What a minibinder needs to hold a DUF3227 domain

Target, a DUF3227 domain-containing protein from the TACK group: MANWGARRGFVEVLRHVFRRFLCSSLGESAGEAVLFFLERDLGRDPFEVLWDDPGAFYSALERIFGAGAKVIMNILTAGVNGECGLNMSPERFIELMRSGSVKEIQSLLRKIAESYKSKEDGTK

Starting minibinder: ESKLEKLIKRIKKFLKKGTDEEYLEAILELKEGLIDLMDYYIKEGKGDKEEAEKEKKEIEEIFDEAWEKYKKLEKKKKKKK

Predicted structure:
Amino acid sequence: MANWGARRGFVEVLRHVFRRFLCSSLGESAGEAVLFFLERDLGRDPFEVLWDDPGAFYSALERIFGAGAKVIMNILTAGVNGECGLNMSPERFIELMRSGSVKEIQSLLRKIAESYKSKEDGTK
Amino acid sequence: ESKLEKLIKRIKKFLKKGTDEEYLEAILELKEGLIDLMDYYIKEGKGDKEEAEKEKKEIEEIFDEAWEKYKKLEKKKKKKK
């Protein structure tokens, strides 16, 4: 059973992290515009969708950007790797999303959230 | 080095495994999509209009530079064939 409180905590961290990287990489207005349209296209919080149904999240990016969805995921993955000290493969991340590998994606997303929180705390 | 110049470098690293056509397609669709979304976002009364117009100009300039560099590489490939 997924812990509802832990899920909400992870989703909130992921929203913060991905929003920061989108806005810092694309520009604040462009990053906010992407998130605005993702929410409208998905009908709910895009980061809840990323956690619950990663294939739907990626499909929404493809509807908006076509082939550019790969570029967006590369930007996000590169930002997360650099900020959190991770070494995720953008191609692997995209493949897991497209195949609907929810448990594997959630494991990666949890690692991102925990790594960011540890870096922010400065206890390492 | 600007944020968008770093973005272009990351794009090139990502796409160097793909074909030049895939790189070109992804760059064009990303640029067009970003501009369209920013225009709509501002029309909906969101965001700061002056800042958004400044960002749009920066995005267009950076992607146009990347596009021109790519077109030069594609012309060189055609001459070699």

Every structure and every verdict on binding below was computed, not measured in a laboratory.

1. The first variant was L30→I + M38→F, both on the binder's second helix. L30 rested against the target's F65, V71 and I72, while M38 covered the target's S29 and A30. The pair was predicted to destabilize the complex, so the starting design stayed on as the incumbent. The model gave no trustworthy pose for the variant, so its new contacts are unknown. One possible reason is shape: isoleucine is as greasy as leucine but branches differently, and phenylalanine is bulkier than methionine.

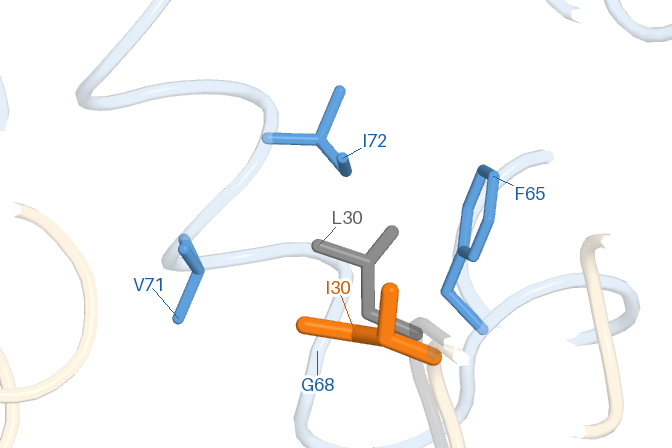
Binder edit L30→I, with the old side chain in gray, the new one in orange and the target's F65, G68, V71 and I72 in blue. In every panel, a dashed line is a polar contact in that particular model; the description keeps to bonds found in a majority of the models.

2. Next came E29→S + Y40→I, also on helix 2. E29 lay against the target's G66 and hydrogen-bonded to the backbone of its A67; Y40 covered the target's F36 and F37 and hydrogen-bonded to its R40. The variant was predicted to stabilize the complex and became the incumbent, despite losing both hydrogen bonds. S29 now only skimmed the target's F65, A67 and G68, and I40 kept its hold on F37. A greasy side chain plausibly suits that phenylalanine, though the two edits can't be separated.

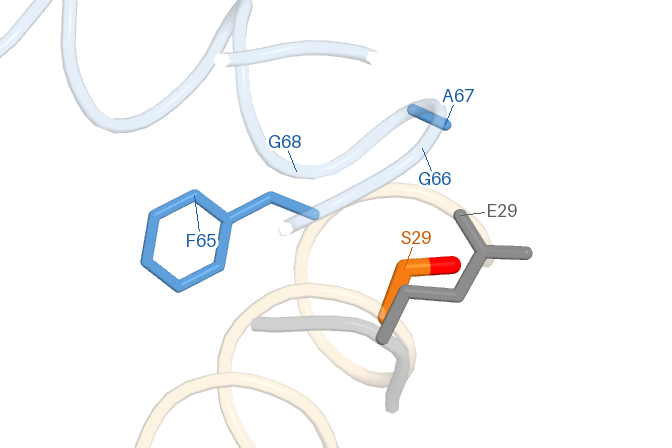
Binder edit E29→S beside the target's F65, G66, A67 and G68.

3. The third variant was K17→Q + I27→V + A66→V, on helices 1, 2 and 3. K17 and A66 had no lasting contact with the target, and I27 only brushed its V71. Even so, the variant was predicted to be helpful, and it was carried forward. The edited positions touched no more of the target than before. The one gain was at the unedited binder residue Y41, which now also leaned on the target's F37. The contacts don't explain why the edits helped.

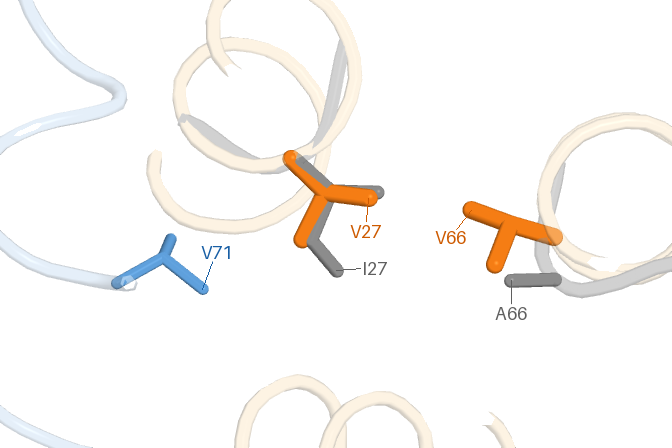
Binder edits I27→V and A66→V, with the target's V71.

4. E44→V + A52→E followed. E44, near the end of helix 2, held a salt bridge with the target's R40, and A52 on helix 3 just grazed the target's S29. This variant scored far below the incumbent, which stayed in place. No reliable pose emerged, so the new contacts can't be read. Valine has no charge with which to answer R40, a likely part of the loss, but the glutamate at 52 may have contributed.

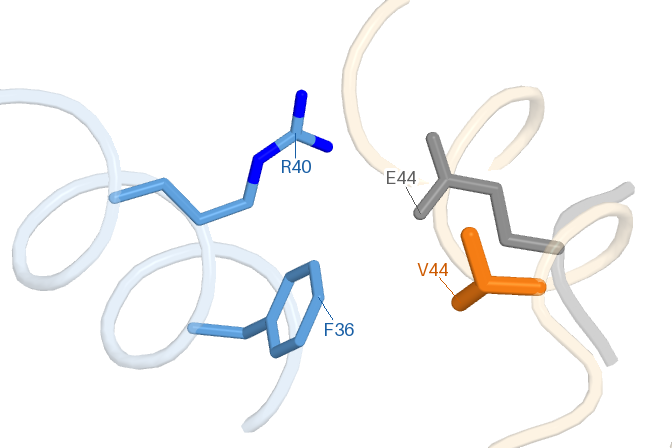
Binder edit E44→V near the target's F36 and R40.

5. Three edits came together here: R10→N + E44→R + E55→D. R10 on helix 1 lightly touched the target's S25, I75, A78 and G79. E44 still paired with the target's R40. E55 on helix 3 lay along the target's G27, E28 and S29 and hydrogen-bonded to the backbone of E28, S29 and A30. The complex was predicted to be strongly destabilized, and the incumbent was kept. Again the pose was too uncertain to interpret. An arginine facing the target's own arginine would be expected to repel it, though no single edit can be blamed.

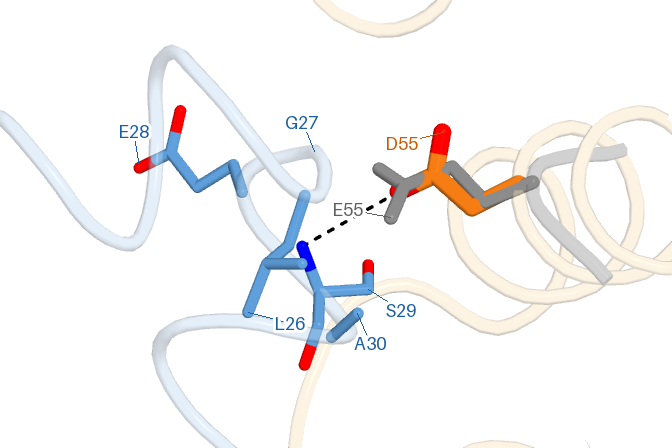
Binder edit E55→D, with the target's L26, G27, E28, S29 and A30.

6. The next variant, K3→W + K12→E, changed only helix 1. K3 skimmed the target's S24, S25, G27 and E28, while K12 pointed at nothing on the target. It scored above the incumbent and replaced it. W3 now sat firmly against the target's L26 and G27, and the unedited binder residue E22 picked up a salt bridge with the target's K70. A large aromatic ring offers L26 more greasy surface than a lysine does, which may be part of the gain.

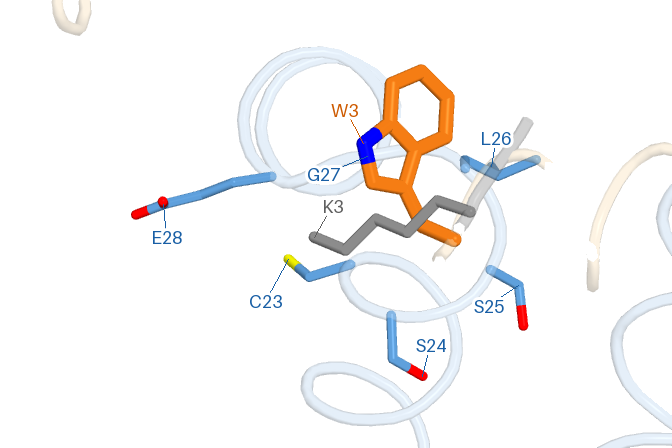
Binder edit K3→W, with the target's C23, S24, S25, L26, G27 and E28.

7. I8→K + E22→S came next. I8, on helix 1, had no lasting contact with the target, while E22, at the start of helix 2, held the salt bridge with the target's K70. The variant was predicted to be helpful and became the incumbent. Neither new residue held on to the target, and the salt bridge was gone. The contacts therefore leave the improvement unexplained; they suggest only that the pairing with K70 was dispensable in this setting.

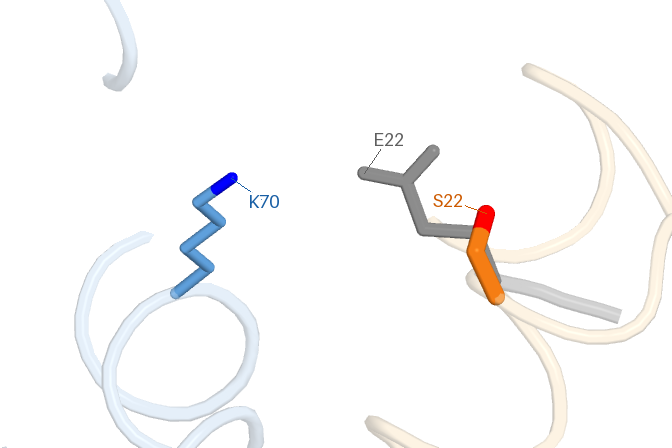
Binder edit E22→S beside the target's K70.

8. This variant was F14→L + I40→W. F14 on helix 1 covered the target's K70, V71 and N74, and I40 sat on the target's F37. The pair was predicted to be harmless, scoring level with the incumbent, and was not carried forward. L14 kept V71 and N74 but let go of K70. W40 spread over the target's F36, F37 and R40. Elsewhere, the binder's L37 lost its hold on the target's F65. The larger ring at 40 may have made up for the smaller side chain at 14.

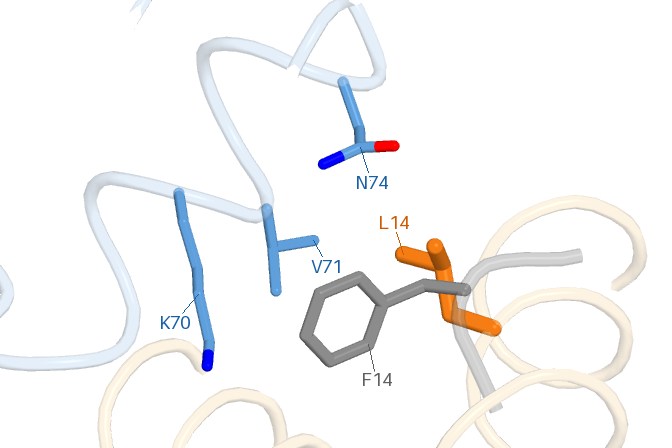
Binder edit F14→L, with the target's K70, V71 and N74.

9. L7→K + A52→K put two lysines into the binder. L7 on helix 1 lightly touched the target's S25, L26 and I75, and A52 grazed its S29. The prediction was strongly harmful, and the incumbent held. With no dependable pose, the new contacts are unknown. A charged lysine is a poor match for L26 and I75, which may explain some of the drop, but the edit at 52 can't be ruled out.

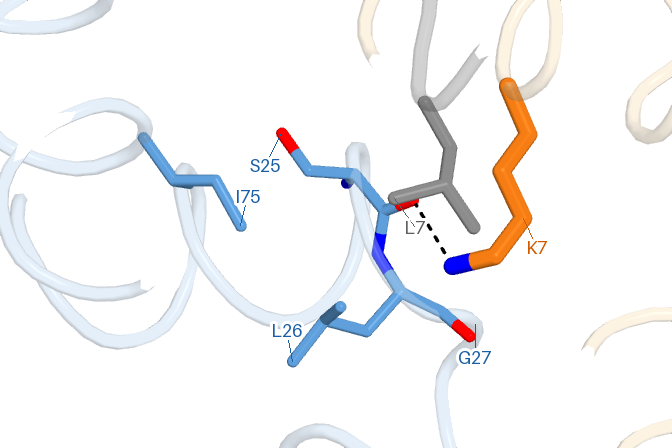
Binder edit L7→K, with the target's S25, L26, G27 and I75.

10. F14→L returned, this time with A52→G. As before, F14 covered the target's K70, V71 and N74, and A52 brushed its S29. This combination was predicted to destabilize the complex, and the incumbent stayed. L14 now rested only on N74, while G52 still brushed S29. Leucine is smaller than phenylalanine and reaches less of this patch. Since F14→L had also been part of a variant that broke even, its own cost remains unclear.

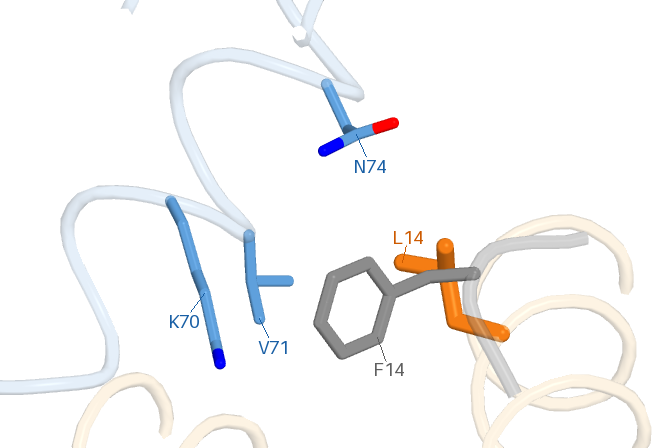
Binder edit F14→L, here made alongside A52→G, with the target's K70, V71 and N74.

11. In L7→F + I59→V, L7 grazed the target's S25, L26 and I75, and I59 on helix 3 grazed its L26 and A30. The variant scored below the incumbent and was dropped. F7 did settle firmly on L26 and I75, but V59 lost touch with the target, and the binder's M38 came away from the target's S29. Valine is shorter than isoleucine, which fits the lost contact at 59. More contact at position 7 was not enough.

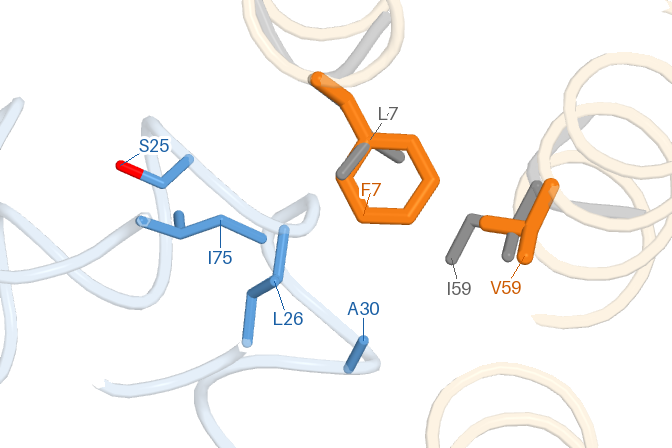
Binder edits L7→F and I59→V, with the target's S25, L26, A30 and I75.

12. S29→Q + E55→K touched two polar positions. S29 skimmed the target's F65, A67 and G68. E55 hydrogen-bonded to the backbone of the target's E28 and S29, and to the side chain of S29, which it also lay against. The variant was predicted to be strongly harmful, so the incumbent remained. Q29 gained a hydrogen bond to the backbone of the target's A67, but K55 kept only a light touch on S29. Reversing the charge at 55 probably cost those hydrogen bonds, and the new one at 29 did not compensate.

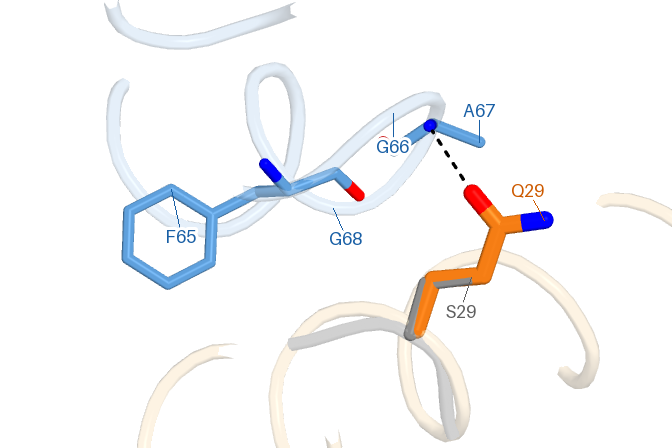
Binder edit S29→Q, with the target's F65, G66, A67 and G68.

13. Three phenylalanines arrived at once: L7→F + L37→F + M38→F. L7 grazed the target's S25, L26 and I75; L37 nestled among its A33, V34, F37, I64 and F65; M38 covered its S29 and A30. The result scored far below the incumbent, which was retained. The binder's F37 lost A33 and V34, while F38 kept the same two neighbors as M38. F7 lay against S25 and L26. The bulkier ring may simply fit less well at 37, though the edits were not tested apart.

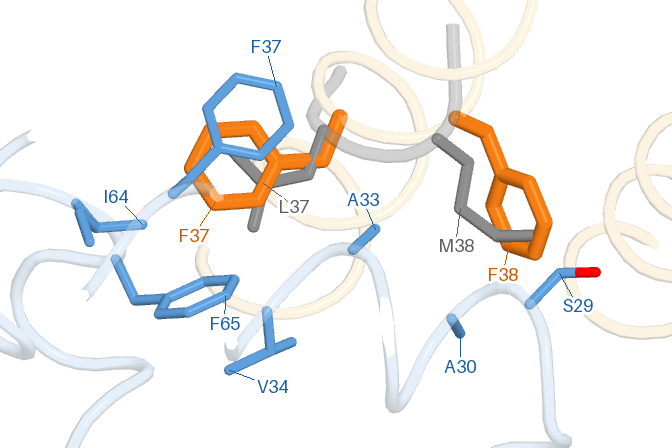
Binder edits L37→F and M38→F, with the target's S29, A30, A33, V34, F37, I64 and F65.

14. L34→H + L37→I + I59→K followed. L34 sat on the target's L26 and F65, L37 on its A33, V34, F37, I64 and F65, and I59 brushed its L26 and A30. The complex was predicted to be strongly destabilized, leaving the incumbent unchanged. The model was not confident in any pose. A polar histidine and a charged lysine are both unlikely to suit such greasy surroundings, but the share of each edit is unknown.

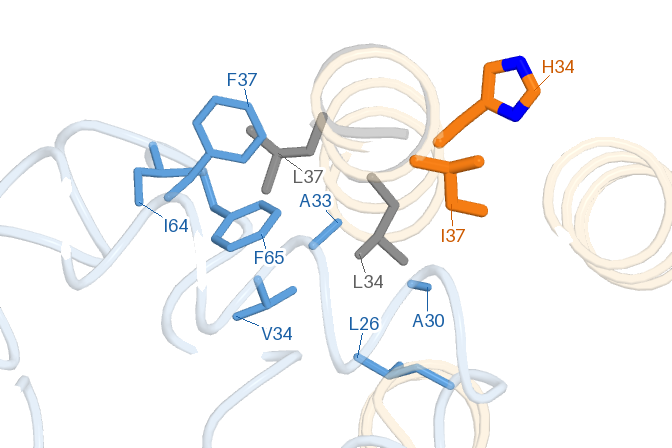
Binder edits L37→I and L34→H, laid onto the earlier design's pose, with the target's L26, A30, A33, V34, F37, I64 and F65.

15. R10→N + G33→K paired helix 1 with helix 2. R10 hydrogen-bonded to the target's S25 and rested on its I75 and A78, while G33 just brushed its F65. The variant was predicted to stabilize the complex and became the incumbent. N10 kept only I75, but K33 now lay along F65, and the binder's W3 and K6 both reached the target's S24. Glycine has no side chain to offer F65 and lysine has a long one, a plausible source of the gain.

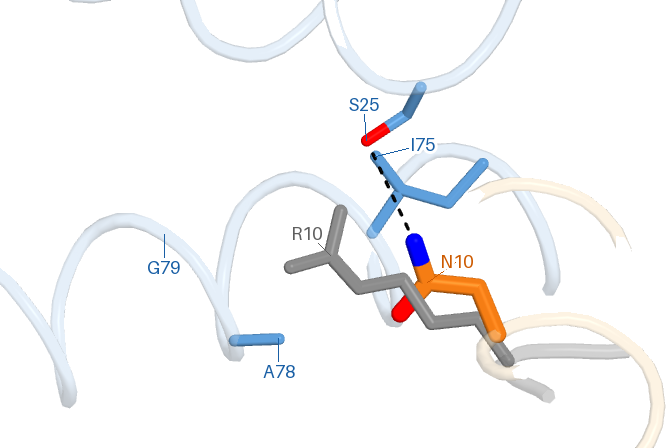
Binder edit R10→N, with the target's S25, I75, A78 and G79.

16. K33→E + E55→R swapped charges at two positions. K33 lay along the target's F65; E55 touched its G27 and S29 and hydrogen-bonded to S29 and to the backbone of E28 and S29. This was predicted to be harmful, and the incumbent stayed. E33 still covered F65, but R55 merely rested on S29, without the hydrogen bonds, and the binder's W3 and K6 drew away from S24. The lost hydrogen bonds are the likelier cause, given that contact with F65 survived.

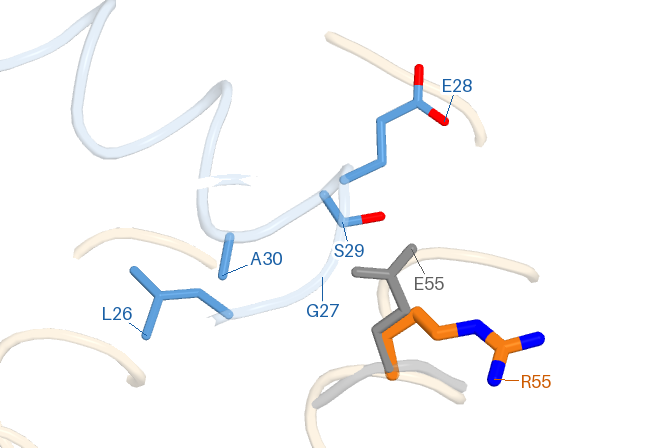
Binder edit E55→R, with the target's L26, G27, E28, S29 and A30.

17. The next variant was A26→L + L37→S + E55→A. A26 sat on the target's A67, L37 on its V34, F37 and F65, and E55 made the same hydrogen bonds as before. The score fell far below the incumbent's, and the variant was set aside. Its pose was too uncertain to show new contacts. Serine is small and polar where the target is greasy, and alanine cannot make E55's side-chain hydrogen bonds, so either could have contributed.

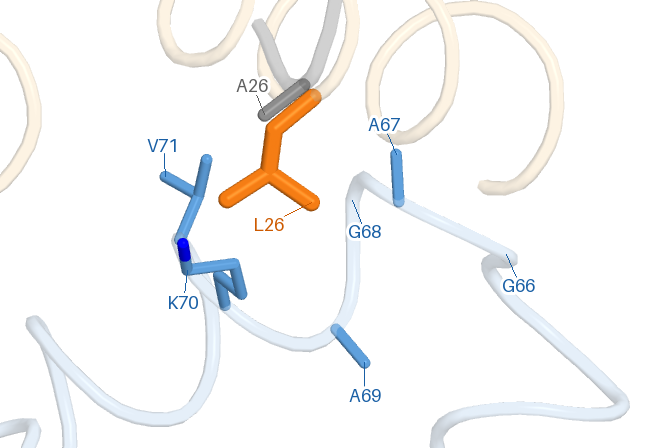
Binder edit A26→L, laid onto the earlier design's pose, with the target's G66, A67, G68, A69, K70 and V71.

18. Four edits made up D20→T + M38→V + E51→K + L73→I. D20 and L73 had no lasting contact with the target, M38 covered its S29 and A30, and E51 on helix 3 skimmed its S29. The variant was predicted to be helpful and took over as the incumbent. V38 kept A30 alone, while K51 formed a salt bridge with the target's E28. Replacing a negative charge with a positive one near that glutamate is a reasonable explanation, though the other edits may have mattered too.

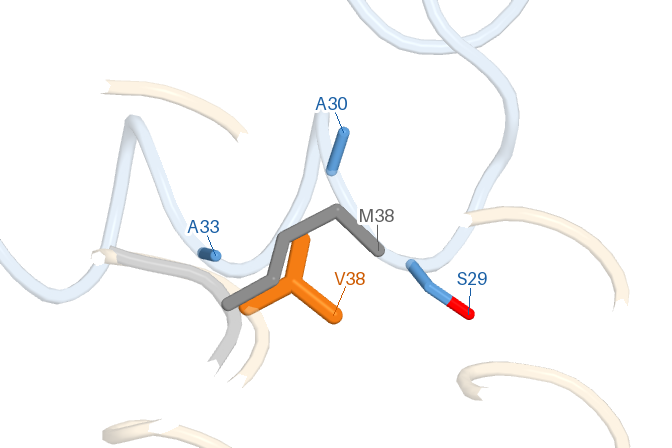
Binder edit M38→V, with the target's S29, A30 and A33.

This last variant was the best design overall, predicted to bind far better than the starting one.

Final minibinder: ESWLEKLKKNIEKFLKQGTTESYLEAVLSLKEKLIDLVDIYIKEGKGDKEKAEKEKKEIEEIFDEVWEKYKKIEKKKKKKK

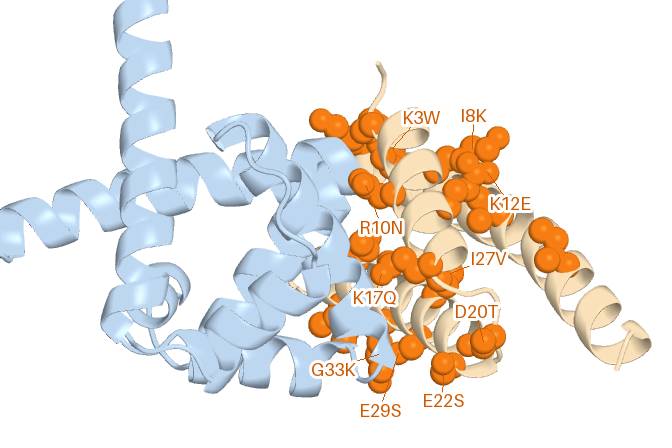
The whole final complex, with the target in pale blue, the binder in pale orange and the side chains that differ from the start as orange spheres.

What does this target want from a binder? The predictions favor a greasy stripe along helix 2. Leucines at 30, 34 and 37 meet the target's L26, V34, F37, I64, F65, V71 and I72, and every variant that altered one of them lost, though always with other edits alongside. Position 40 accepted isoleucine, and tryptophan broke even in company. At 38, valine appeared in a winning variant and phenylalanine only in losing ones.

On helix 1, tryptophan at 3 is favored against L26. Leucine at 7 is best left alone, since lysine and phenylalanine both came with losses. Phenylalanine at 14 looks useful but not proven essential.

Around this stripe, charge should be matched to the target. Glutamate at 44 faces R40, lysine at 51 faces E28, and glutamate at 55 hydrogen-bonds around E28 and S29. Aspartate, lysine, arginine and alanine at 55 all sat in losing variants. Serine at 29 and lysine at 33 also belong to the favored design.

What to avoid, on these predictions, is polar or charged residues in the greasy stripe, positive charge facing R40, and the assumption that more contact always helps: some variants gained contacts and still lost. Because most edits traveled together, these are leanings rather than rules.